Interviewer: What surface does this minibinder cover?

Designer: A patch of strands and loops on a PEGA domain-containing protein from Nitrosomonas, where exposed hydrophobic side chains lie beside polar ones.

Interviewer: The target sequence is: MALEFIVVQYPEKREVFIDGQLCGLTDATLYIQTGTHRFHLGEPKNYHPSEIVQTIWNTNPLEPAVIVFEKEVST

The 79-residue starting binder is: NQEAEAERSRKARRYEKRKRIREAKIALASAVAFARGQGMDMDEFFYELEQQIYRISDEEARRELLEALRELRREVRRQ

In silico complex, binder last:
Amino acid sequence: MALEFIVVQYPEKREVFIDGQLCGLTDATLYIQTGTHRFHLGEPKNYHPSEIVQTIWNTNPLEPAVIVFEKEVST
Amino acid sequence: NQEAEAERSRKARRYEKRKRIREAKIALASAVAFARGQGMDMDEFFYELEQQIYRISDEEARRELLEALRELRREVRRQ
């Protein structure tokens, strides 16, 4: 099993969901299998994009893959 | 003064490198704890993780992370 290292960036600590499962928090190193994964921060959907699909490969603890979400600026 | 600027830049790069290595060691320890909690094959896990670390190009970082991994491996085997 190939384990990859990722960091999901967001201005606040909040839950990170990968392939529909709660896997951890933003701005912390998370672990997932090599391959294509679907990332989101759950409810409320006050961030964008609402979902990121990205292939994760060739990472290591020093050089994780970085997934970036931003706060939605509207009310 | 170009020499003062160059020195500040070198110190900043070394500080950032040390920070990244420290953070990587924390990530390594957390990954081991995660794998154990998931009931993964720890021999296979350590082998694959070691291969990921061997591919790191920075020699200092690679050596420090390999040392940290070996220590974690010894701790797991003691149990």

How do they meet?

Designer: The binder's first two helices cover target strand residues L3, F5 and Y31 and the loop carrying P61 and L62. Every structure and outcome here is a computed prediction, with nothing measured in a lab.

Interviewer: Each step alters the best binder so far, the incumbent. What does Q52R do?

Designer: Predicted affinity is much higher, and this becomes the incumbent. In helix 2, glutamine hydrogen-bonds to the backbone of target L3 and T59. Arginine keeps the T59 bond, rests against N58 and forms a salt bridge with E4. Its reach and charge together probably suit this polar patch.

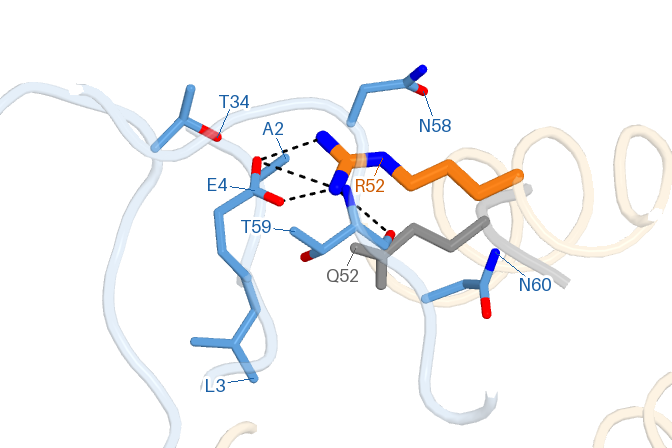
Q52R is shown near target E4, N58 and T59, with the old side chain gray, the new one orange and target residues blue. Throughout, dashed lines are the polar contacts of just the one model drawn; the discussion ignores those that don't recur across predictions.

Interviewer: And L49F with R52K?

Designer: Predicted affinity is much lower, so both are dropped. Lysine still pairs with target E4 but loses N58, while phenylalanine in helix 2 touches P61 as well as F5. Binder L28 loses its P61 contact. Either substitution could be responsible.

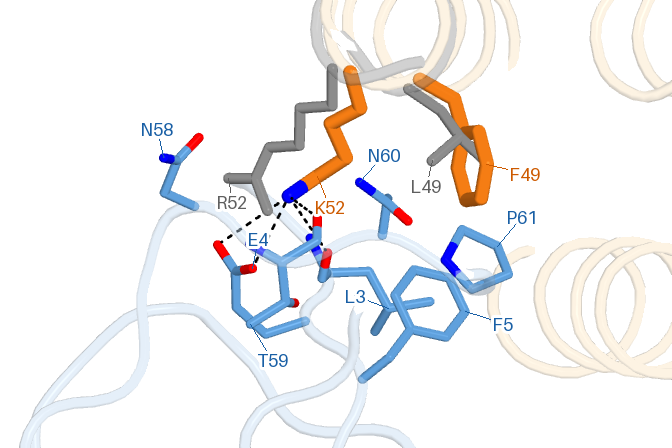
L49F and R52K are shown with target E4, F5 and P61.

Interviewer: What about A27R, in helix 1?

Designer: It gives higher predicted affinity and is kept. Alanine touches target T29 and bonds to Y31 through its backbone. Arginine retains both, lies against F5, P61 and P64, and hydrogen-bonds to T29 and the P61 backbone. The long side chain plausibly helps by spanning strand and loop.

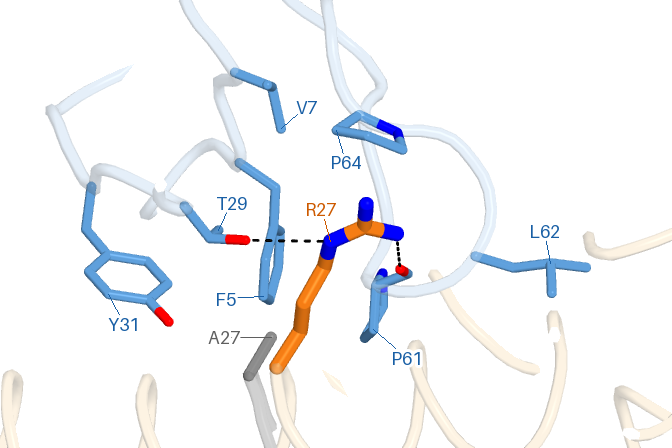
A27R is shown among target F5, T29, P61 and P64.

Interviewer: How does R52H fare?

Designer: Predicted affinity is lower, so R52 stays. The salt bridge to target E4 becomes a hydrogen bond, and the T59 backbone bond disappears. Histidine, shorter and mostly neutral, seems a poorer partner here.

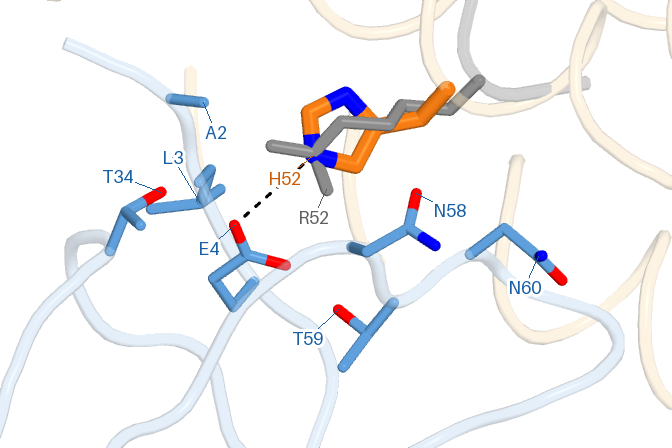
R52H is shown beside target E4, N58 and T59.

Interviewer: And R52H together with R20V?

Designer: That pair has much lower predicted affinity. Histidine again gives up the salt bridge, and valine in helix 1 only grazes target L62, which R20 leans on. Since R52H alone costs less, shortening residue 20 probably adds to the loss.

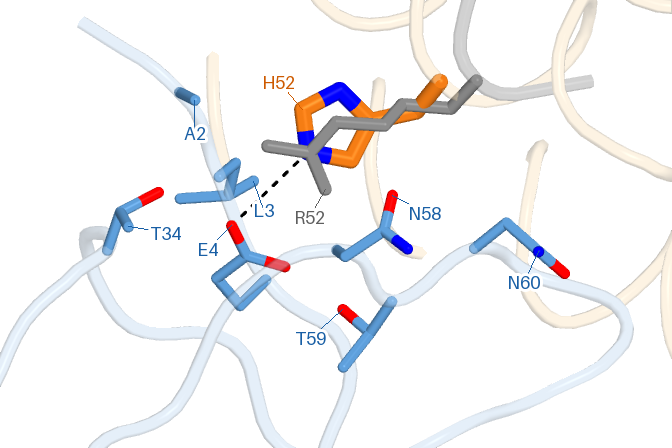
R52H is shown with target E4 and N58.

Interviewer: What comes of R27Q with F34I?

Designer: Predicted affinity is about unchanged, and the incumbent stands. Glutamine holds on to target T29 but loses arginine's other contacts. Isoleucine in helix 1 covers target L3 and Y31, as phenylalanine does. Either the lost contacts are dispensable or isoleucine compensates.

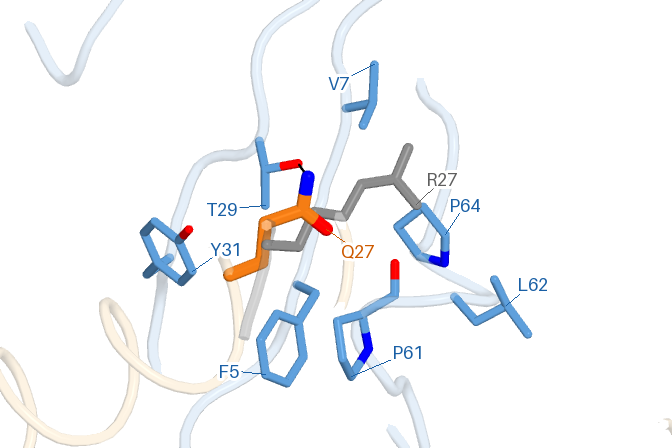
R27Q is shown near target T29 and P61.

Interviewer: What happens with A24L and M40V?

Designer: Predicted affinity is much lower, and the binder cannot be placed reliably. In the incumbent, A24 in helix 1 sits against target P61 and L62, and loop residue M40 touches target L3. Leucine may crowd a tight spot, but valine's shorter reach could also matter.

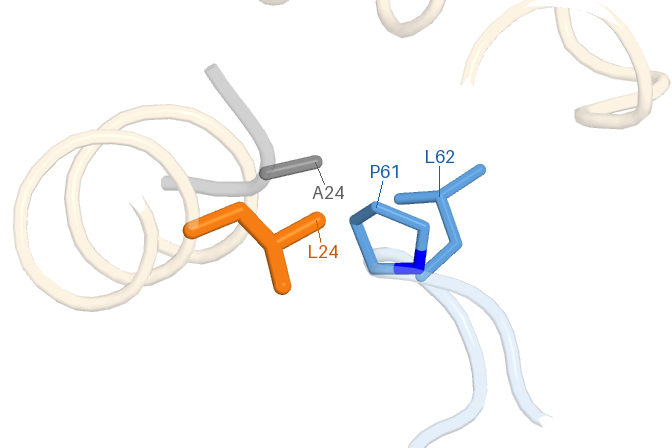
A24L is shown beside target P61 and L62.

Interviewer: And R10A with R27A?

Designer: This step lowers predicted affinity. Position 10, in helix 1, has no lasting target contact either way. Alanine at 27 gives up target F5, P61 and P64, undoing the earlier substitution, which is the likelier cause.

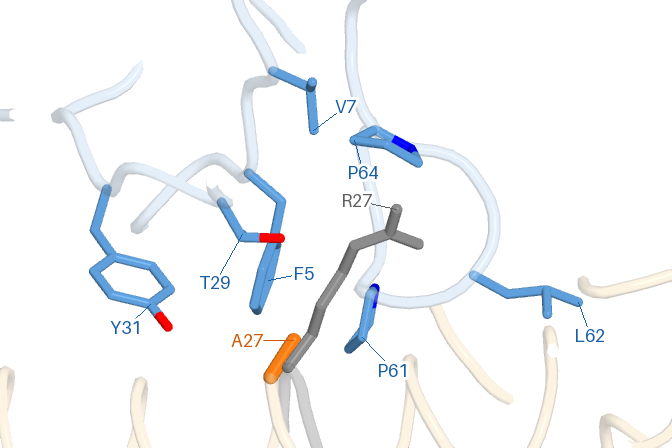
R27A is shown with target F5, P61 and P64.

Interviewer: What does S57P do?

Designer: It leaves predicted affinity about level and is not kept. Neither serine nor proline engages the target consistently, and this binder loop appears to tolerate the stiffer residue.

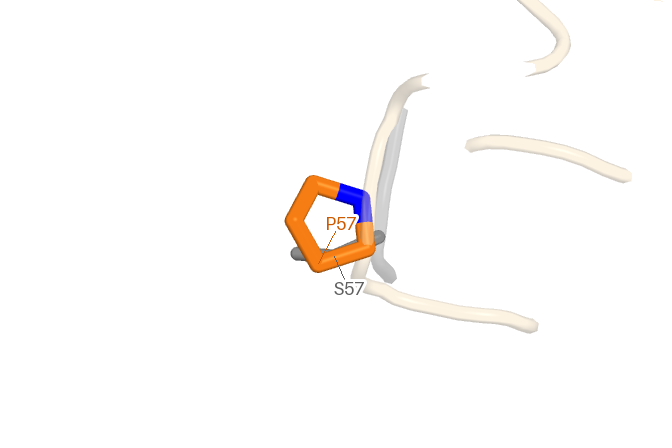
S57P is shown with no target residue close enough to draw.

Interviewer: What about L49F alone?

Designer: Predicted affinity comes out lower. Phenylalanine adds target L3 to leucine's F5 and P61 contacts, but binder F45 loses L3, and R27 loses its backbone bond to target Y31. The ring may displace its neighbours, so touching more need not mean fitting better.

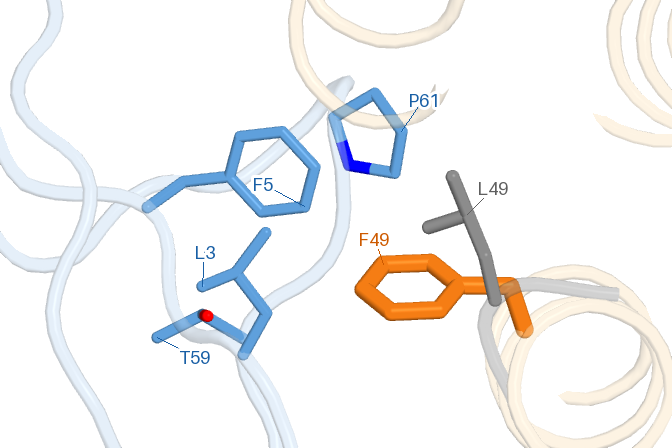
L49F is shown among target L3, F5 and P61.

Interviewer: And R27M with L28F?

Designer: Much lower predicted affinity follows. Methionine touches target T29 and P61, but cannot make arginine's side-chain hydrogen bonds. Next door, phenylalanine meets P61 as leucine does, though its bulk may fit poorly. The two effects cannot be separated.

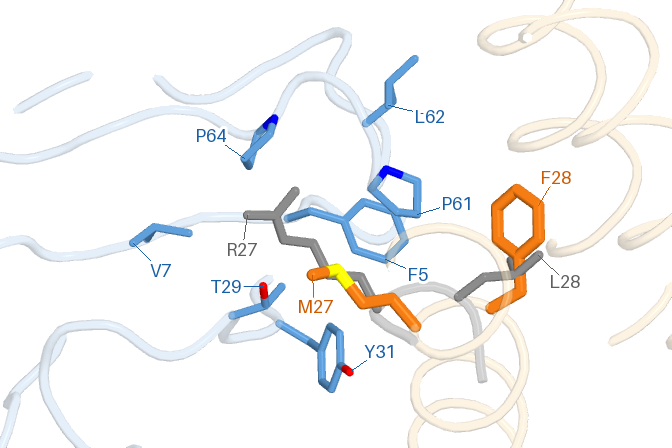
R27M and L28F are shown near target T29 and P61.

Interviewer: How about S30E with F34I?

Designer: Predicted affinity is higher, and both enter the incumbent. In helix 1, serine only rests against target Y31, whereas glutamate also hydrogen-bonds to it, a natural pairing of carboxylate and tyrosine. Isoleucine preserves the contacts with target L3 and Y31. The new bond is a plausible cause, but neither substitution is tested alone.

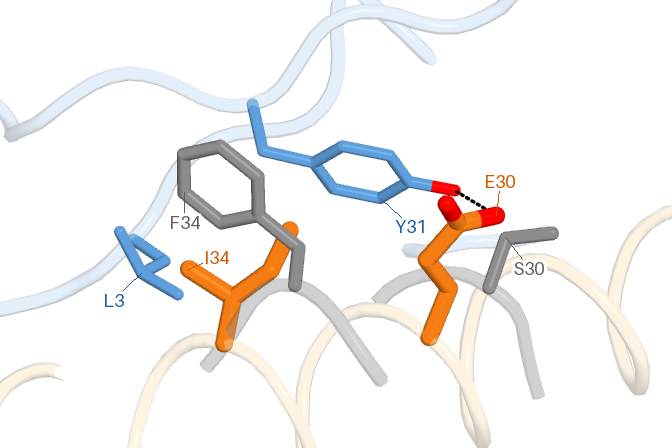
S30E and F34I are shown with target L3 and Y31.

Interviewer: What follows from R55Y and I56A?

Designer: Predicted affinity is lower. R55 in helix 2 hydrogen-bonds to target N58, while tyrosine finds no stable partner. In the adjoining loop, I56 covers target N60 and L62, while alanine only brushes L62. Both plausibly loosen the hold on that target loop.

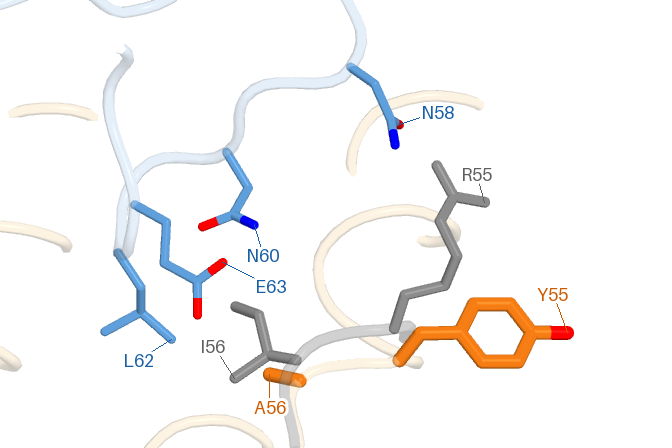
R55Y and I56A are shown beside target N58, N60 and L62.

Interviewer: And R27S with A61V?

Designer: Together they make predicted affinity much lower. Of arginine's target contacts, serine keeps only F5. Valine in helix 3 touches target L62 as alanine does, but binder A24 loses L62. Crowding there, the change at 27, or both could explain it.

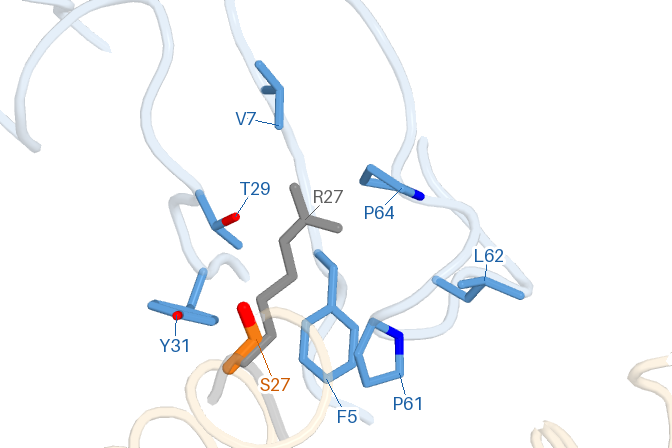
R27S is shown near target F5, T29 and L62.

Interviewer: What does R27A do by itself?

Designer: Predicted affinity is about the same, so the incumbent keeps R27. Alanine touches target F5, T29 and Y31, losing the hydrogen bonds and the reach to P61 and P64. Arginine's earlier advantage may matter less with binder E30 and I34 present, though the contacts do not settle why.

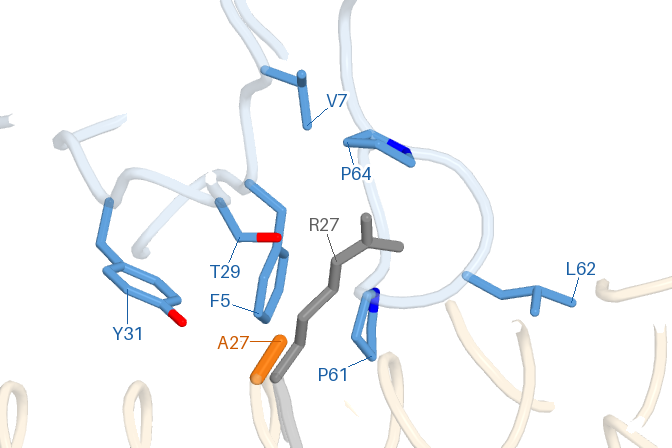
R27A is shown with target F5, T29 and Y31.

Interviewer: And R52Q?

Designer: The reversal lowers predicted affinity. Glutamine hydrogen-bonds to target E4 and the backbone of L3 and T59, but lacks the salt bridge and the N58 contact. Neutral hydrogen bonds apparently do not replace what arginine supplies.

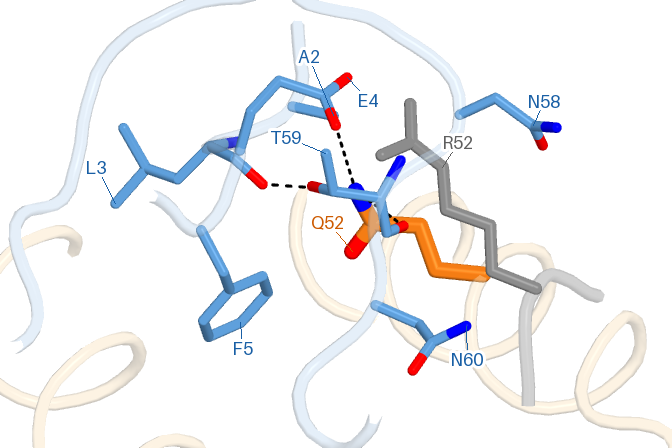
R52Q is shown beside target L3, E4 and T59.

Interviewer: Which design is best overall?

Designer: The one carrying Q52R, A27R, S30E and F34I, with a confidently modelled interface and much higher predicted affinity than the start.

Its sequence is: NQEAEAERSRKARRYEKRKRIREAKIRLAEAVAIARGQGMDMDEFFYELEQRIYRISDEEARRELLEALRELRREVRRQ

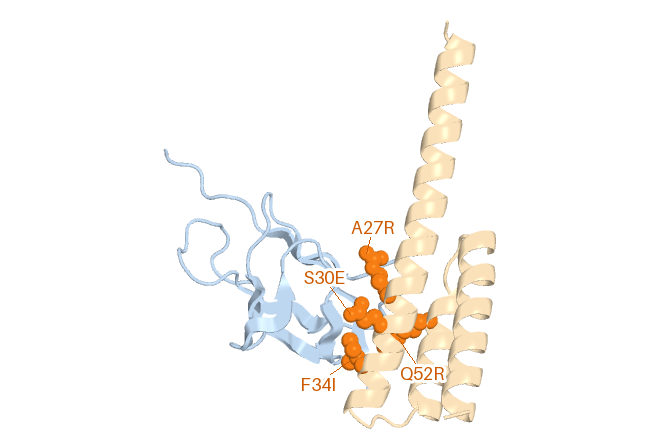
The final complex is shown with the target pale blue, the binder pale orange and the substituted side chains as orange spheres.

Interviewer: What does this target want from a binder?

Designer: The predictions most clearly favor arginine at binder position 52, against target E4, N58 and T59, over glutamine or histidine. They also favor E30 and I34 as a pair around target Y31. Arginine at 27 helps before that pair arrives, but alanine does about as well afterwards.

Leucine suits position 49, over target F5, better than phenylalanine. Paired substitutions suggest, less firmly, keeping the binder's small A24 and A61, aliphatic L28 and I56, and long R20 and R55 around the target loop from N58 to L62, with M40 against target L3. The changes to avoid appear to be extra bulk where the surfaces already meet, and trimming the side chains that hold the edges of that loop.